The starting design was a 118-residue nanobody set against a helical face of a PE domain-containing protein from Pseudonocardiaceae. All structures and outcomes here come from computational prediction and evaluation of the interface, not from measurement.

Target sequence: MGDQFSVQLDRLDSLAGERLPGMAGAMGEALSHLNRVIDETDGAFIAPPSGEADLFAGARTEFRVTTDYLQQVLQDNVGNLELAAKALREIASRYRQADGQG

Starting nanobody: QVQLVESGGGLVQAGGSLRLSCAASGSTRSINQVGWYRQAPGKQRDFLAVIFSEIATNYADSVKGRFTISRDNAKNTAYLQMNSLKVEDTAVYYCAALAKGRRRYDYWGQGTQVTVSS

Here is the predicted structure of the unmutated complex.
Amino acid sequence: MGDQFSVQLDRLDSLAGERLPGMAGAMGEALSHLNRVIDETDGAFIAPPSGEADLFAGARTEFRVTTDYLQQVLQDNVGNLELAAKALREIASRYRQADGQG
Amino acid sequence: QVQLVESGGGLVQAGGSLRLSCAASGSTRSINQVGWYRQAPGKQRDFLAVIFSEIATNYADSVKGRFTISRDNAKNTAYLQMNSLKVEDTAVYYCAALAKGRRRYDYWGQGTQVTVSS
Repeated sequence: MGDQFSVQLDRLDSLAGERLPGMAGAMGEALSHLNRVIDETDGAFIAPPSGEADLFAGARTEFRVTTDYLQQVLQDNVGNLELAAKALREIASRYRQADGQG
Repeated sequence: QVQLVESGGGLVQAGGSLRLSCAASGSTRSINQVGWYRQAPGKQRDFLAVIFSEIATNYADSVKGRFTISRDNAKNTAYLQMNSLKVEDTAVYYCAALAKGRRRYDYWGQGTQVTVSS
């Protein structure tokens, strides 16, 4: 009972301290690349001067909508993974406190 | 609607350390990301580091292992800890913020000078 409980708490600590933060870091790296793509393409993928046909207006709109959504999803998921890690740390702390009083 | 002010720059010998601060004011709850950039005379502005949460960060290869970005949300302040400074780190350092609902870094500080002497 005690040895199995201690192993489960160690696994919880690994999730909270290493694995979930590691996933958040990987998503942060992807988000950093997306930020650069957005910055570069927004500067280059622009409407033509007034009086010229805009052959790529539809594609430009689709690109902006898709990258807006992806940027928002990545940002939200980084935050969600961090919150999950904090919750697991709190849970492990509560169990160790209760067990240590025994 | 967000104002950023950098501080902590100055003169330091090579191998030394500096800590830069980026204090934010205004609608600071909307800030999703804070980044640090630098620009040496006659060069393009270079990305250094970005922080997306309390723990999620990314760094340029040139500063990885030497620089550390962090944030203190209670103080609305981001930090750049710079260790093992080299003469080539001499530049004006800028912080920038990406707000919720924005696609790009729209808010920039005025910059703080960092000079590394040999």

Numbering runs sequentially along each chain, without an antibody scheme. The binder's CDR2 lay across two helical stretches, around target Gly28 and Glu82, while CDR1 met target Asn35 and Gln75. CDR3 reached further along, toward target Asp39, Asp42 and Asp68. Each trial modified the best design up to that point, called the parent sequence.

## Trial 1: I55L/R103L

Binder Ile55 rested against target Glu82. Binder Arg103 formed salt bridges with target Asp42 and Asp68, lay along Ile38 and Arg64, and hydrogen-bonded to Thr67. Following I55L/R103L, predicted affinity decreased sharply from that of the parent sequence.

The nanobody could no longer be placed reliably. Removing a positive charge from between acidic residues seems the likelier cause, although this trial did not separate the substitutions.

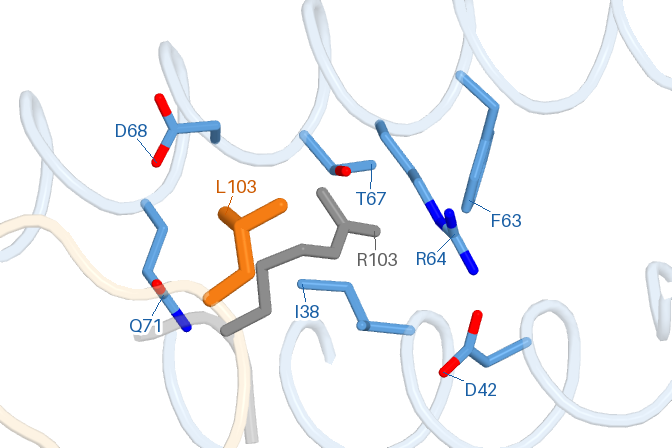
R103L is shown with the old side chain gray, the new one orange and target residues, including Asp42 and Asp68, blue. These views use one predicted model apiece and draw its polar contacts as dashes; the text counts only contacts that most of the models share.

## Trial 2: A56Q

Binder Ala56, in CDR2, sat against target Ala24. For the A56Q variant, predicted affinity fell steeply relative to the parent sequence.

No dependable binding geometry emerged, so there were no new contacts to inspect. Glutamine may simply be too long for a position so close to the target helix.

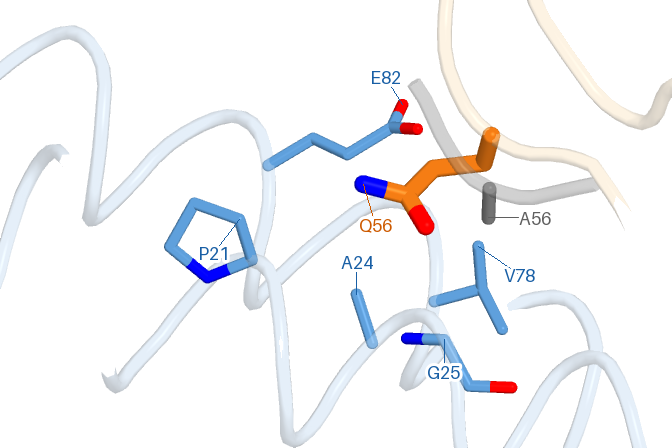
A56Q is shown near target Ala24, Gly25 and Val78.

## Trial 3: I55W/N58D

In CDR2, Ile55 touched target Glu82 and hydrogen-bonded to it through the backbone, while binder Asn58 bonded to target Ser32. With the parent sequence as the baseline, I55W/N58D raised predicted affinity, and both substitutions were carried forward.

Trp55 spread across target Pro21, Glu82 and Ala85, and Asp58 kept the Ser32 bond despite approaching the like charge of target Glu29. Binder Phe47, in the framework, met target Arg36, and binder Arg104 gained a salt bridge to target Asp42, though some hydrogen bonds to target Gln75 and Glu82 were lost. Either the broader ring or the adjusted seating could explain the gain.

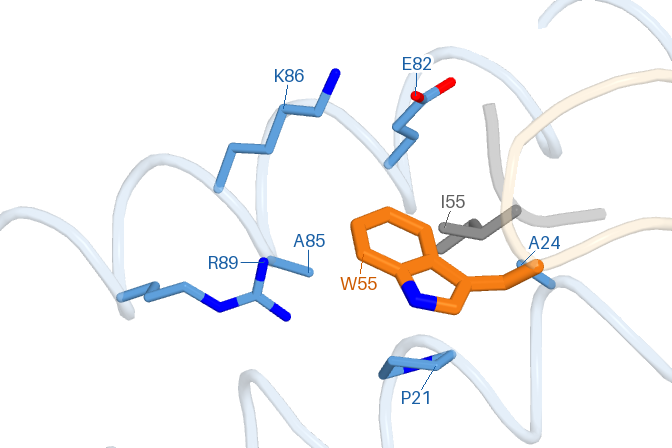
I55W is shown beside target Pro21, Glu82 and Ala85.

## Trial 4: N32T

Binder Asn32, in CDR1, leaned on target Gln75. Following N32T, computed affinity was maintained at the level of the parent sequence, which stayed in place.

Thr32 only grazed Gln75, and binder Trp55 picked up a contact with target Ala24. The asparagine's packing apparently contributed little that another small polar residue could not match.

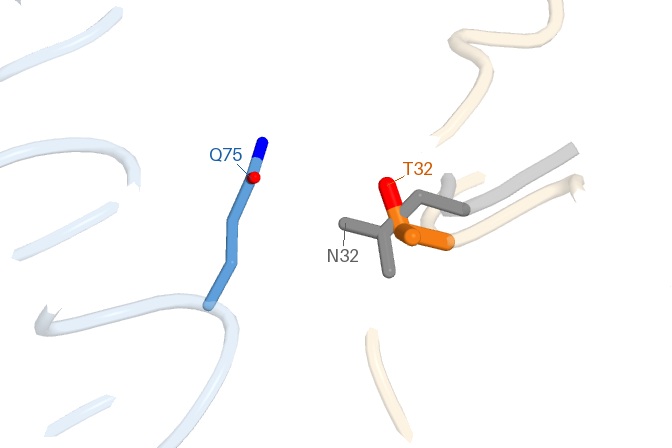
N32T is shown next to target Gln75.

## Trial 5: F52H/A56Y

Binder Phe52 covered target Gly28, Leu31 and Ser32, while binder Ala56 now just brushed target Ala24, Gly25, Gly28 and Val78. For the F52H/A56Y variant, predicted affinity fell far below that of the parent sequence.

The modelled complex was too uncertain to interpret. A polar ring on a largely nonpolar patch and a bulky tyrosine in place of alanine were both plausible liabilities.

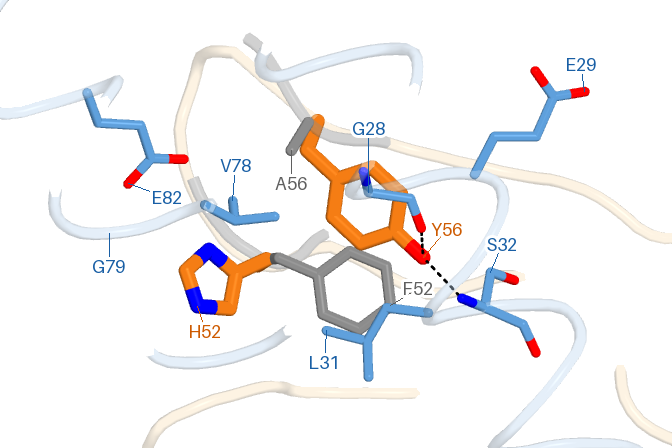
F52H/A56Y is shown with target Gly28, Leu31, Val78 and Glu82.

## Trial 6: N32T/F52H

This pair altered binder Asn32, against target Gln75, and binder Phe52, over target Gly28, Leu31 and Ser32. Compared with the parent sequence, N32T/F52H lowered predicted affinity.

Thr32 again made only glancing contact. His52 stayed on Gly28 and Leu31 and hydrogen-bonded to the Gly28 backbone, but lost Ser32. Since N32T alone had been neutral, histidine was the probable cause, perhaps because the new bond did not repay the cost of stripping water from a polar ring.

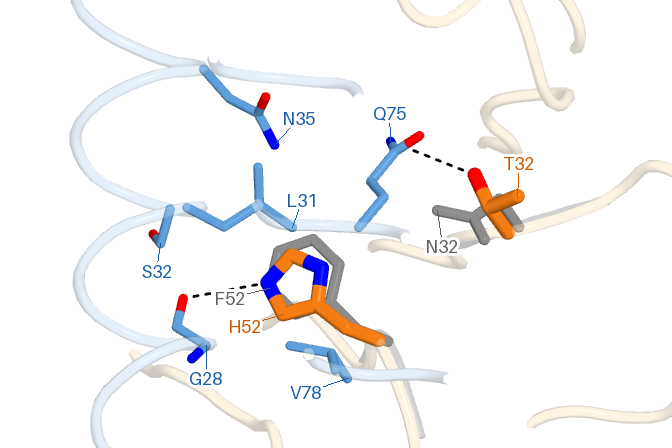
N32T/F52H is shown with target Gly28, Leu31, Ser32 and Gln75.

## Trial 7: R103I

In CDR3, Arg103 still bridged target Asp42 and Asp68 and hydrogen-bonded to Thr67 and the Arg64 backbone. Following R103I, modelled affinity decreased greatly, with the parent sequence as reference.

Ile103 lay against target Asp68 and Gln71 and kept a backbone bond to Gln71, but the other polar links at this position vanished. Hydrophobic bulk appeared to be a poor replacement for a charged hydrogen-bond donor at this acidic site.

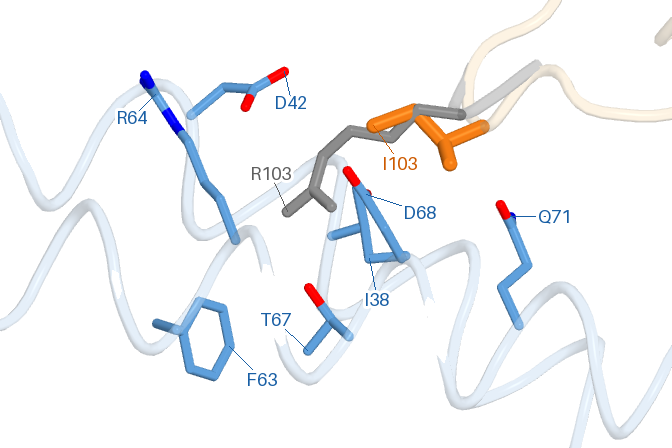
R103I is shown among target Asp42, Thr67, Asp68 and Gln71.

## Trial 8: F52M

The ring of binder Phe52 lay over target Gly28, Leu31 and Ser32. For the F52M variant, predicted affinity stayed level with the parent sequence, and the substitution was not kept.

Met52 covered the same residues. Set beside the histidine result, this suggested that the patch needed nonpolar surface more than an aromatic ring.

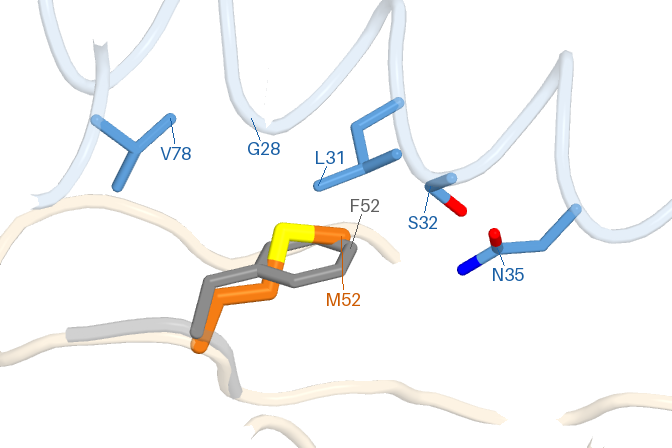
F52M is shown over target Gly28, Leu31 and Ser32.

## Trial 9: R103K

Binder Arg103, spanning target Asp42 and Asp68, was exchanged for lysine, which is also positively charged. With the parent sequence as the baseline, R103K lowered predicted affinity severely.

Lys103 retained the Asp68 salt bridge but lost target Asp42, Ile38 and the hydrogen bonds, while remaining near the positive target Arg64. Charge alone therefore seemed insufficient. Arginine's longer reach and flat guanidinium group can engage several partners at once in a way that lysine's amine seldom does.

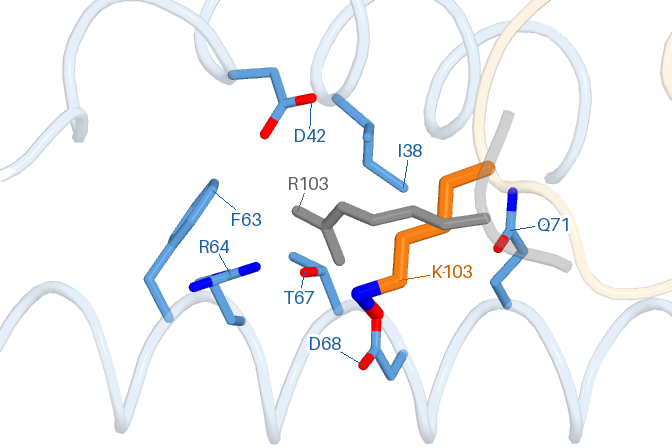
R103K is shown among target Asp42, Arg64 and Asp68.

## Trial 10: W55Y

Binder Trp55 lay across target Pro21, Glu82 and Ala85. Following W55Y, expected affinity was maintained, and the parent sequence was retained.

Tyr55 kept Pro21 and Glu82, gave up Ala85 and made a backbone hydrogen bond to Glu82. The changes may have offset each other, or the exact ring may have mattered little.

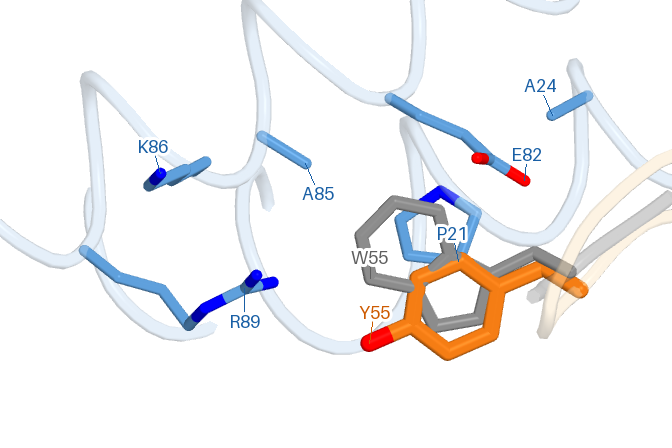
W55Y is shown beside target Pro21, Glu82 and Ala85.

## Trial 11: F52I

Binder Phe52, on target Gly28, Leu31 and Ser32, was replaced with a branched aliphatic residue. For the F52I variant, predicted affinity rose relative to the parent sequence, and the substitution was carried forward.

Ile52 held Gly28 and Leu31 but released Ser32. The gains appeared in CDR1, where binder Gln33 reached target Leu31, and both Gln33 and the Asn32 backbone hydrogen-bonded to target Gln75. A more compact hydrophobic side chain probably let the neighbouring loop settle closer.

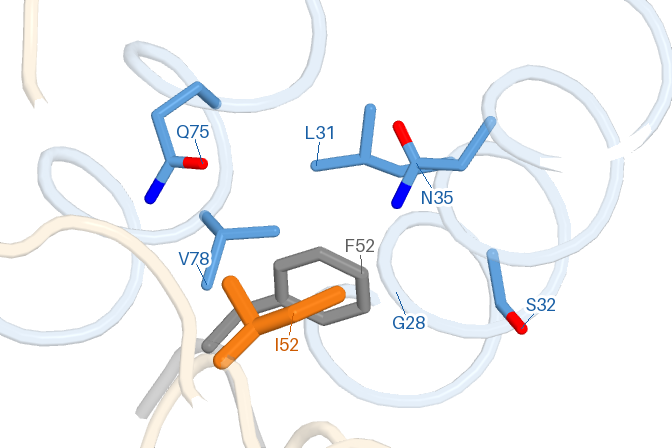
F52I is shown with target Gly28, Leu31 and Gln75.

## Trial 12: N32T/Y105F

Binder Asn32 now touched target Gln75 and bonded to it through the backbone, while Tyr105 in CDR3 skimmed target Asn35. N32T/Y105F kept computed affinity at the baseline of the parent sequence, so the pair was not adopted.

Thr32 added a hydrogen bond to Gln75 and Phe105 sat more fully against Asn35, but binder Arg104 lost its packing with target Asp39. The extra local contacts brought no evident net benefit.

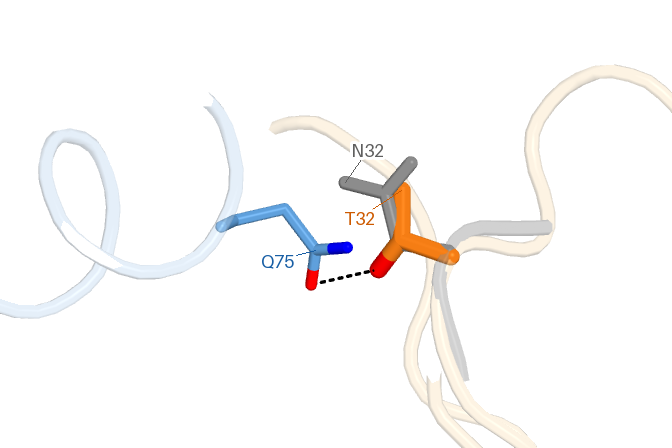
N32T is shown alongside target Gln75.

## Trial 13: A56T/Y105F

Binder Ala56 by now rested on target Val78, and binder Tyr105 lay at the edge of target Asn35. Following A56T/Y105F, predicted affinity increased over the parent sequence, and both substitutions were carried forward.

Thr56 kept Val78 and hydrogen-bonded to target Glu82 through both side chain and backbone, while Phe105 settled on Asn35. Binder Ser53 bonded to target Gln75, and binder Glu54 paired with target Lys86. Binder Trp55 left target Pro21, Ala24 and Ala85 and gained a backbone bond to Glu82. Threonine, offering a hydroxyl with little added length, looks the likelier contributor, but neither substitution was tested alone.

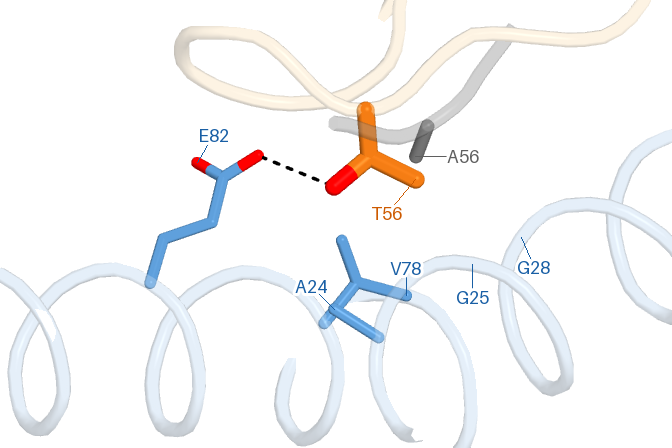
A56T is shown near target Ala24, Val78 and Glu82.

## Trial 14: I52Q

Binder Ile52 nestled among target Gly28, Leu31 and Val78. For the I52Q variant, modelled affinity fell a long way relative to the parent sequence.

Gln52 kept only Val78, and binder Asn32, Gln33 and Ser53 all lost their hydrogen bonds to target Gln75. New packing by binder Trp55 and Thr56 did not compensate. As with histidine, a polar group seemed ill suited to this patch.

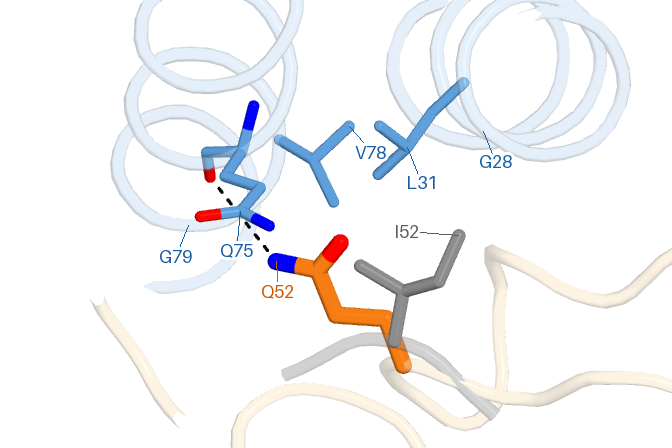
I52Q is shown among target Gly28, Leu31, Gln75 and Val78.

## Trial 15: T56Q/D58E

Binder Thr56 engaged target Val78 and Glu82, while binder Asp58 lay by target Glu29 and hydrogen-bonded to Ser32. Against the parent sequence, T56Q/D58E lowered predicted affinity.

Gln56 moved to target Ala24 and Gly25, abandoning Val78 and the Glu82 bonds. Glu58 traded the Ser32 bond for one to the Glu29 backbone, still near that residue's negative charge. Both side chains may have overreached their partners. That would fit the earlier A56Q result, though the share of each substitution remained unresolved.

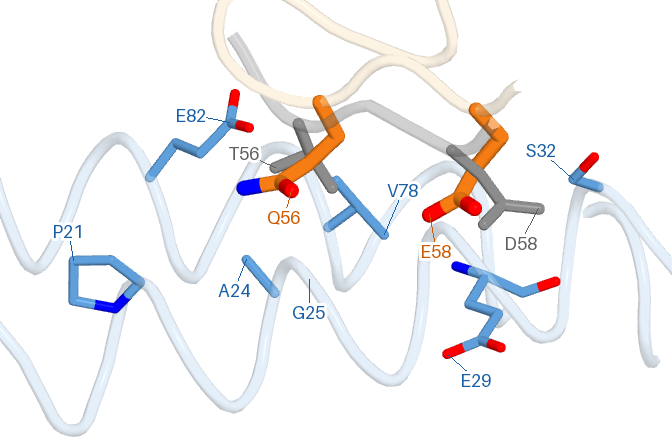
T56Q/D58E is shown with target Ala24, Glu29, Ser32 and Glu82.

## Trial 16: W55I

Binder Trp55, now against target Glu82 and Lys86, was returned to its original isoleucine. Following W55I, predicted affinity was maintained, and the parent sequence kept its tryptophan.

Ile55 preserved the packing and backbone bond with Glu82. Binder Ser53 switched from target Gln75 to Glu82, and binder Glu54 lost its salt bridge to Lys86. The large ring thus seemed dispensable in this setting, whatever it had contributed when it arrived with N58D.

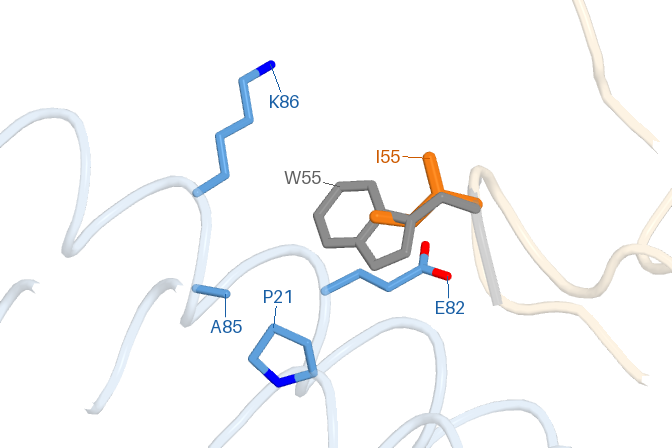
W55I is shown beside target Glu82, Ala85 and Lys86.

## Trial 17: S53P

Binder Ser53, in CDR2, hydrogen-bonded to target Gln75. For the S53P variant, computed affinity stayed level with the parent sequence, which was retained.

Pro53 lost that bond but fitted against target Gly79 and Glu82, while the salt bridge from binder Glu54 to target Lys86 disappeared. The loop apparently tolerated proline, with packing perhaps making up for the polar losses.

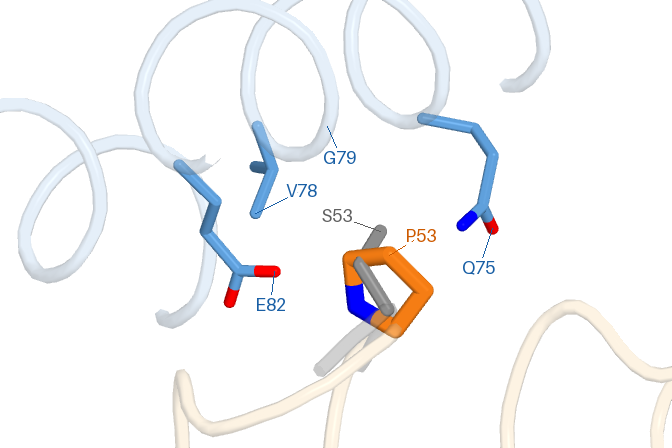
S53P is shown near target Gln75, Gly79 and Glu82.

## The final design and what the target favored

The best design came from trial 13 and carried F52I/I55W/A56T/N58D/Y105F. Its predicted affinity was far above that of the starting nanobody, and its interface was modelled with confidence.

Final nanobody: QVQLVESGGGLVQAGGSLRLSCAASGSTRSINQVGWYRQAPGKQRDFLAVIISEWTTDYADSVKGRFTISRDNAKNTAYLQMNSLKVEDTAVYYCAALAKGRRRFDYWGQGTQVTVSS

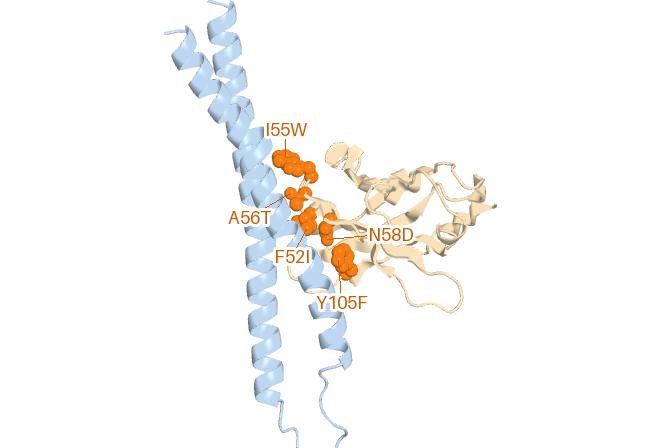
The whole final complex is shown with the target pale blue, the binder pale orange and the substituted side chains as orange spheres.

The predictions favored a binder anchored at positions 103 and 52. At 103 they called for arginine, spanning target Asp42 and Asp68, and even lysine could not stand in. At 52 they favored a hydrophobic side chain over target Gly28, Leu31 and Val78, with isoleucine ahead of phenylalanine and methionine, probably because it let CDR1 bond to target Gln75.

Around these anchors, the predictions favored a small residue at binder position 56, where threonine could bond to target Glu82. Binder Asp58 and Phe105 belonged to improved designs, although their individual contributions were not isolated. Binder positions 32, 53 and 55 were more forgiving, accepting threonine, proline, and tyrosine or isoleucine, respectively. The changes to avoid, on these predictions, were replacing binder Arg103, putting a polar residue at 52, and placing a long or bulky side chain at 56.